Interviewer: The target is a Dabb family protein from Ilumatobacter, possibly a single domain of it: MFRHVVMFAWADGIDEAHVAATTAAFDALPGKVEVIESYVYGPNVGTVDGNSDYVVVADFASADDFATYRDHADHIALVQEFIAGKVSSRNAIQYEI

The starting design is this 63-residue minibinder: GMTIEELIELTRPFFEKKAEELKETKKEDPELYKELVRKDFEIFFKDRPGIEEGFEKLLKILE

Predicted structure:
């Protein structure tokens, strides 16, 4: 199983309505992208300084399936509307489980 | 999968809007402009091979 983890912090001015809309878009994405085996996400609820604001954990059967997700038009549309230009930082890792 | 060229074309409206929003920065501080565009480019493209060549291609399209 191939696991992709991304964490990001919201840019200044991003409000709770934006976060809720982003979460709704993530809720909808597995129904559009068949290669997603598992998709879990959510905002930070921790209180430690330096925490990211949001996490996505996505599992795929292979690296090729991750590439299909990465290039998928519905994933790119989500990124264009909710993520690009809206985050101050992004960190990601891929590993095998 | 999608080629880097196809992905650039798909995201082109986003980057054209970004370039327009940053047009004064582009004139006054071209290195900051490139840094800000690259930050968003990396959100779409970081997990791919050829990111440096892709970014150079994007900058030429936005000129």
């Amino acid at each position: 199983m191939f696991r992709h983890v991304v964490m990001f912090a919201w840019a200044d001015g991003i409000d709770e309505a934006h976060v809720a809309a982003t979460t709704a878009a993530f809720d909808a994405l597995p129904g559009k992208v068949e290669v997603i085996e598992s998709y879990v996400y959510g905002p930070n609820v921790g209180t430690v300084d330096g925490n990211s604001d949001y996490v996505v954990v996505a599992d795929f059967a292979s690296a090729d399936d991750f590439a299909t997700y990465r290039d998928h038009a519905d994933h790119i549309a989500l990124v264009q509307e909710f993520i690009a230009g809206k985050v101050s930082s992004r960190n990601a890792i891929q590993y095998e489980i | 999968g999608m080629t880097i060229e196809e992905l650039i074309e798909l995201t082109r409206p986003f980057f054209e809007k970004k370039a327009e929003e940053l047009k004064e920065t582009k004139k006054e501080d071209p290195e900051l402009y490139k840094e800000l565009v690259r930050k968003d480019f990396e959100i779409f493209f970081k997990d791919r091979p050829g990111i440096e060549e892709g970014f150079e291609k994007l900058l030429k399209i936005l000129e």

Where is the site?

Designer: It spans the target's helical residues F66, R70, D71, H75, I76, V79, Q80 and I83, strand residues H4, S88, R90, A92 and Q94, and loop residues A84, G85 and V87. All structures and outcomes here are model predictions, untested by experiment. The starting design has no reliable placement on the target.

Interviewer: The first trial is K46Q, in a binder loop. What happens?

Designer: It is predicted to stabilize the complex and becomes the current lead. The binder now has a defined position, with Q46 touching and hydrogen-bonding to the target's R90. Removing a positive charge near that arginine plausibly helps.

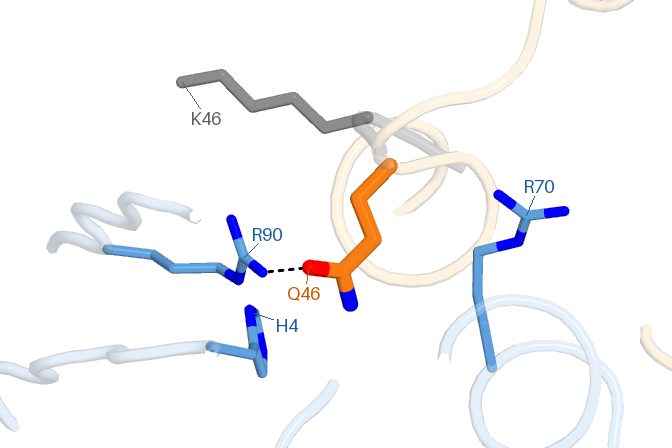
K46Q with target H4, R70 and R90; close-ups show the old side chain in gray, the new in orange and target residues in blue. These views use one predicted model apiece and draw its polar contacts as dashes; some don't hold up in repeat predictions, and the text doesn't count them.

Interviewer: What about F14V, in the binder's first helix?

Designer: The calculation disfavors it. F14 rests against the target's A84, and with valine the placement becomes uncertain. The shorter side chain may not reach that surface.

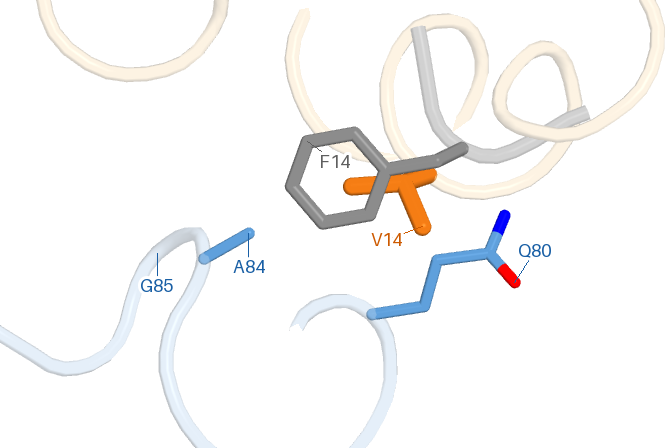
F14V with target Q80, A84 and G85.

Interviewer: And T11R, in the same helix?

Designer: That swap is predicted to destabilize the complex. T11 only grazes the target's I76 and Q80, yet arginine leaves no dependable binding arrangement. A long, charged side chain may be hard to accommodate there.

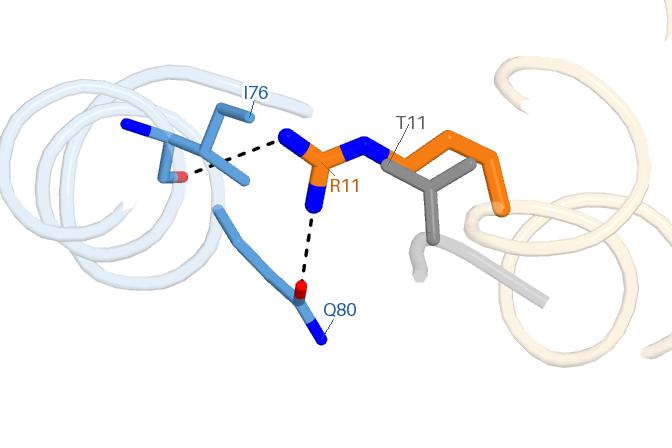
T11R with target I76 and Q80.

Interviewer: How does Q46M fare?

Designer: It is predicted to bind more tightly and becomes the current lead. Glutamine's hydrogen bond to the target's R90 gives way to methionine lying against F66, R70 and H75, where a flexible, nonpolar chain seems well suited. The binder's D47 also trades hydrogen bonds with target Q94 and the R70 backbone contact for a salt bridge to R70.

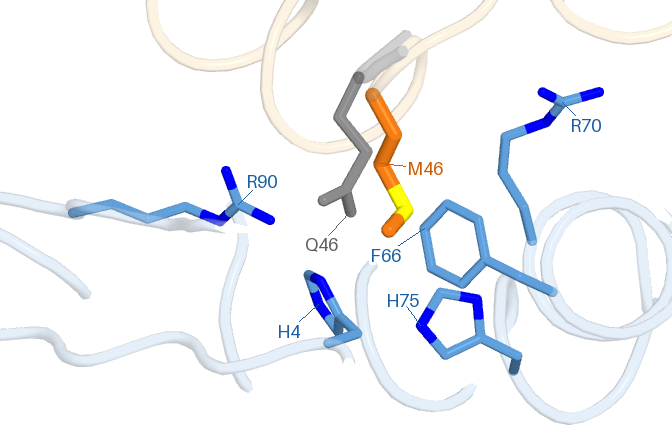
Q46M with target H4, F66, R70, H75 and R90.

Interviewer: What do L10V, F14G and R48A do together?

Designer: They are strongly disfavored by the calculation. In the current lead, L10 meets the target's I76, F14 covers Q80 and A84, and loop residue R48 forms a salt bridge with D71 while lying against the like-charged R70. With all three shortened, no clear placement survives, and the blame cannot be apportioned.

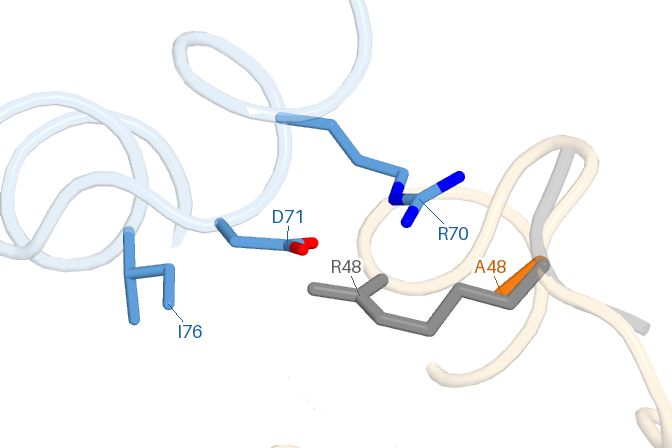
R48A with target R70, D71 and I76.

Interviewer: Next is M2L with T11N.

Designer: The pair is predicted to stabilize the complex and is carried forward. L2, near the binder's N-terminus, keeps methionine's contact and backbone hydrogen bond with the target's D71 but leaves I76. N11 hydrogen-bonds to Q80, which threonine only brushed, and the binder's L10 gains a backbone hydrogen bond there too. The binder's D47 exchanges its R70 salt bridge for a backbone hydrogen bond and touches Q94. The new bonds to Q80 may help, but neither swap is isolated.

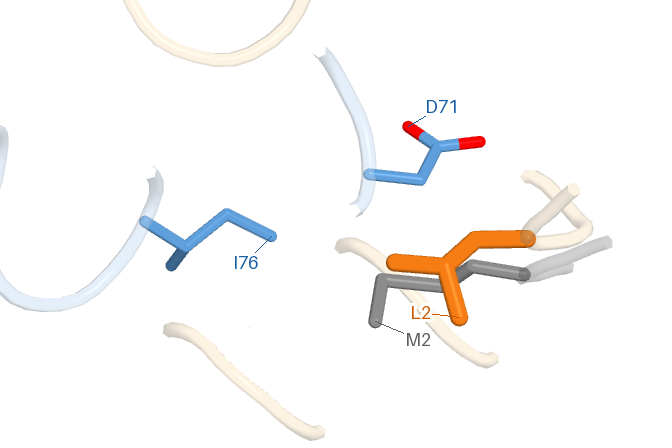
M2L with target D71 and I76.

Interviewer: What about I43V, in the binder's second helix, with M46Q?

Designer: That design is predicted to bind much more weakly. Position 43 moves from the target's I83 and R90 to A84. Position 46 leaves H4, F66 and H75, touching only R70 and R90, and the binder's F44 loses target I76. The nonpolar fit appears to loosen in several places.

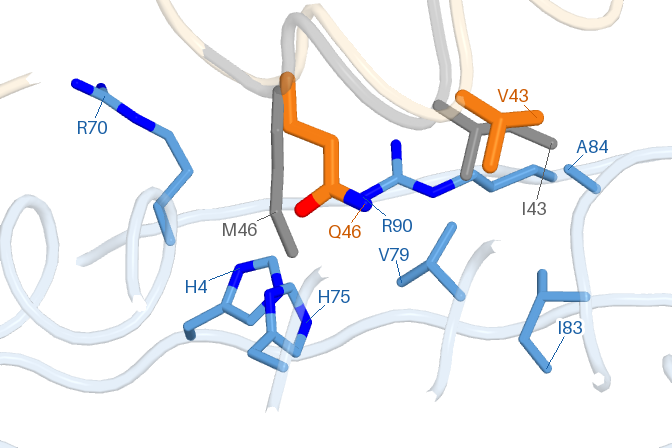
M46Q and I43V with target H4, R70, H75, V79, I83, A84 and R90.

Interviewer: And F14Y?

Designer: The calculation is essentially indifferent, so the current lead stays. Tyrosine keeps the ring against the target's Q80 and A84 and adds a hydrogen bond to the A84 backbone, while the binder's M46 loses target H4. An extra hydrogen bond need not bring a net gain.

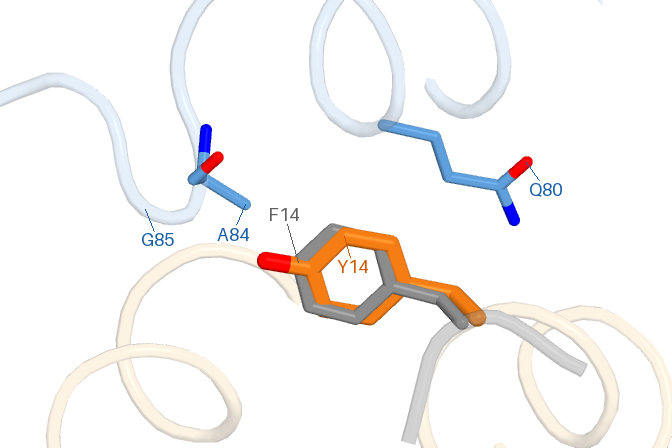
F14Y with target Q80, A84 and G85.

Interviewer: How about L2V, F44M and M46D together?

Designer: They are predicted to destabilize the complex greatly. Before, L2 meets the target's D71, F44 spans I76, V79, Q80 and A84, and M46 sits among H4, F66, R70 and H75. Afterward, the binder's position is unresolved. Burying aspartate's charge in methionine's place could be costly, though any of the swaps may contribute.

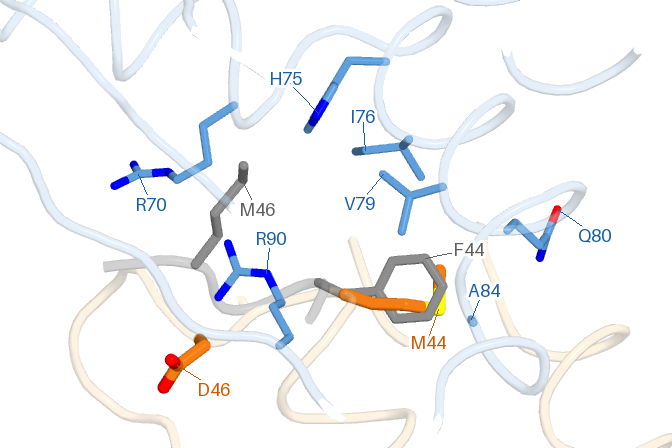
F44M and M46D with target R70, H75, I76, V79, Q80, A84 and R90.

Interviewer: What does M46Q do alone?

Designer: It is strongly disfavored. Glutamine hydrogen-bonds to the target's R90 again, abandoning H4, F66, R70 and H75, and the binder's D47 loses target Q94. That bond apparently cannot replace methionine's nonpolar contacts.

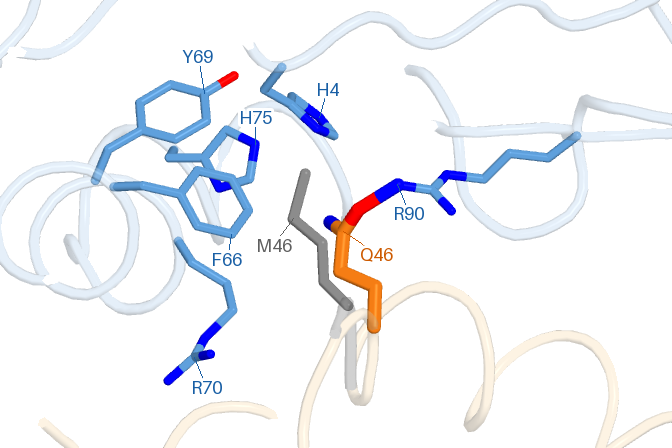
M46Q with target H4, F66, Y69, R70, H75 and R90.

Interviewer: The next trial combines D40Y and F44S in the second helix.

Designer: Weaker binding is predicted. Y40 still touches the target's A84 but lacks aspartate's hydrogen bond to the G85 backbone. S44 hydrogen-bonds to Q80, giving up phenylalanine's broad coverage of I76, V79, Q80 and A84. The binder's L10 and F14 lose contacts too, and new ones elsewhere do not seem to compensate. Either swap could be responsible.

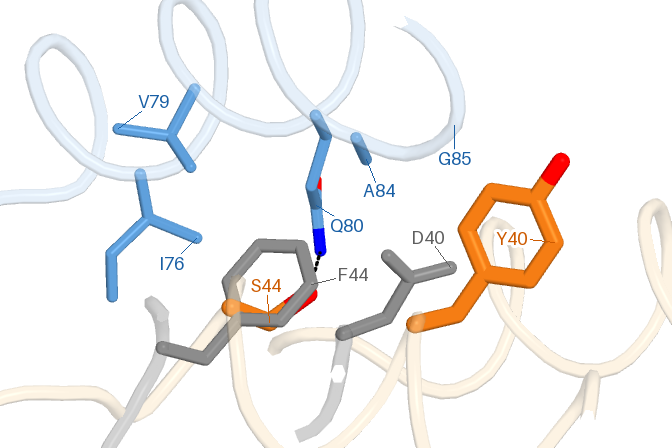
F44S and D40Y with target I76, V79, Q80, A84 and G85.

Interviewer: And M46A?

Designer: It is predicted to destabilize the complex. Alanine just skims the target's R70 and R90, vacating the space by H4, F66 and H75, although the binder's D47 gains a salt bridge to R90. The penalty is milder than glutamine's, which suggests that polarity matters here as well as size.

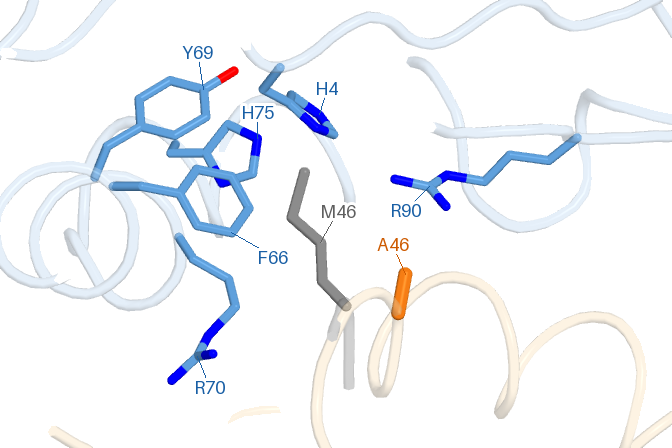
M46A with target H4, F66, Y69, R70, H75 and R90.

Interviewer: What happens with I43V by itself?

Designer: The calculation disfavors it. Isoleucine reaches the target's I83 and R90, whereas valine, a carbon smaller, meets only A84. The binder's D40 loses target A84 and M46 loses H4, so a small trim seems to shift the neighbors as well.

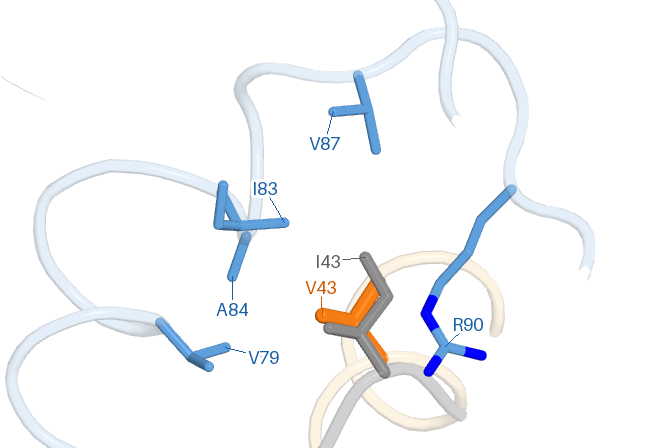
I43V with target V79, I83, A84, V87 and R90.

Interviewer: What about N11G?

Designer: It is predicted to bind far more weakly. The hydrogen bond to the target's Q80 dwindles to a faint contact, and the binder's F44 comes away from target V79 and A84. This supports a role for asparagine's amide, though glycine may also weaken the helix.

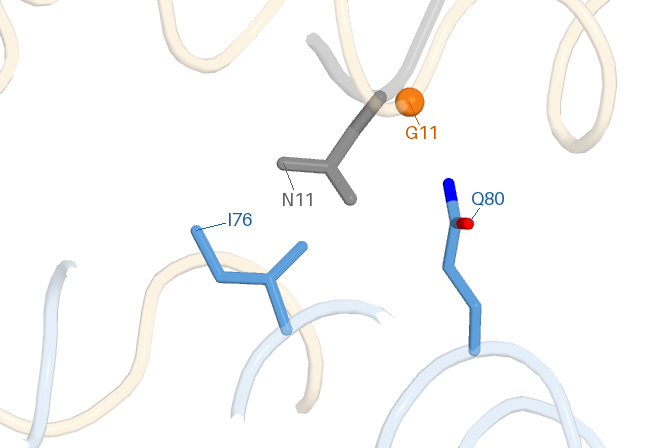
N11G with target I76 and Q80.

Interviewer: And I43Q?

Designer: A large destabilization is predicted. Like valine, glutamine leaves the target's I83 and R90 for A84, yet it fares worse. That contact shift doesn't explain the difference; a polar amide may simply suit this nonpolar patch poorly.

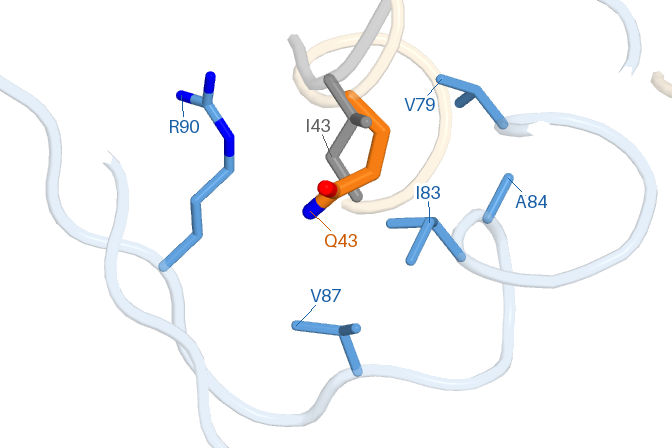
I43Q with target V79, I83, A84, V87 and R90.

Interviewer: How do F14Y, I43V and F44L fare together?

Designer: The combination is favored and becomes the current lead. Y14 adds its hydrogen bond to the target's A84 backbone. V43 leaves R90 but now holds both I83 and A84, and L44 keeps V79, Q80 and A84 while releasing I76. The binder's M46 trades target H4, F66 and R70 for V79, keeping H75, and D47 gains a salt bridge to R90. Since F14Y alone is neutral and I43V alone disfavored, leucine may let its neighbors settle differently, but F44L is never tried alone.

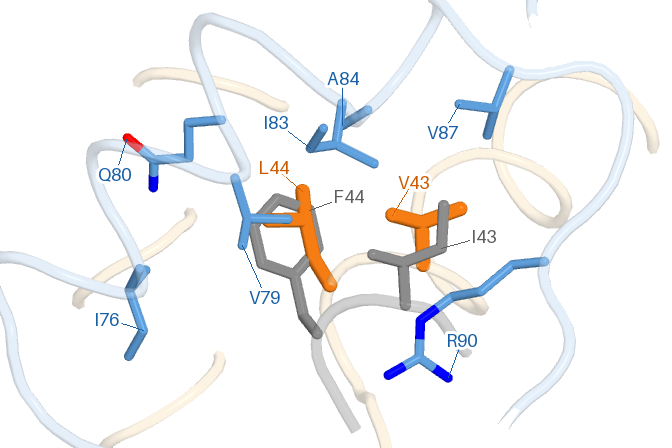
F44L and I43V with target I76, V79, Q80, I83, A84, V87 and R90.

Interviewer: What about L10K with M46Q?

Designer: Much weaker binding is predicted. L10's backbone hydrogen bond to the target's Q80 disappears, and lysine makes no lasting contact. Q46 leaves H75 and V79 for R90, and the binder's Y14 loses target A84. This fits the earlier cost of M46Q, though lysine's share is unknown.

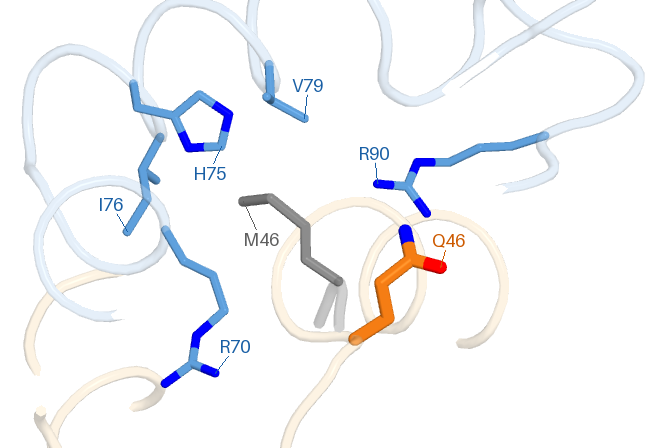
M46Q with target R70, H75, I76, V79 and R90.

Interviewer: Which design is best overall?

Designer: The one carrying M2L, T11N, F14Y, I43V, F44L and K46M. It is strongly favored over the start, with a confidently predicted interface: GLTIEELIELNRPYFEKKAEELKETKKEDPELYKELVRKDFEVLFMDRPGIEEGFEKLLKILE

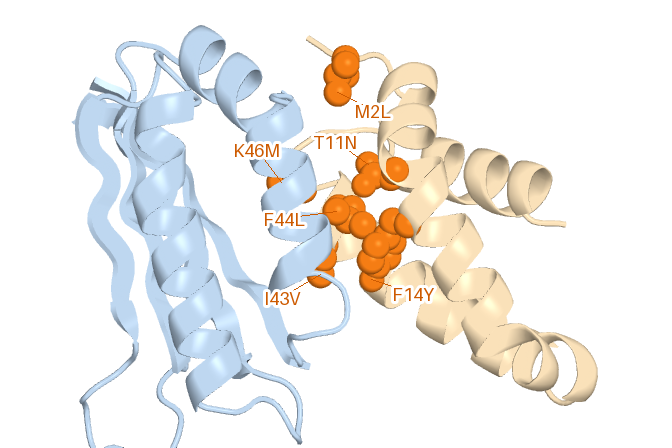
The final complex, with the target pale blue, the binder pale orange and side chains that differ from the start as orange spheres.

Interviewer: So what does this target want from a binder?

Designer: The predictions favor a nonpolar core: methionine at binder position 46 against the target's H75 and V79, and hydrophobic residues at 43 and 44 over V79, Q80, I83 and A84. Those neighbors are best chosen together, since valine at 43 is favored only alongside L44 and Y14. An aromatic ring at 14 suits Q80 and A84, and asparagine at 11 supplies a hydrogen bond to Q80.

Around that core, the best design has backbone hydrogen bonds from L2 and L10 to target D71 and Q80, a hydrogen bond from D40 to the target's G85 backbone, and salt bridges from D47 and R48 to target R90 and D71. These are not tested singly.

The predictions argue against polar, charged or tiny residues at 46, glutamine at 43, valine at 14, and arginine or glycine at 11. Trading broad nonpolar contact for a lone hydrogen bond is repeatedly disfavored.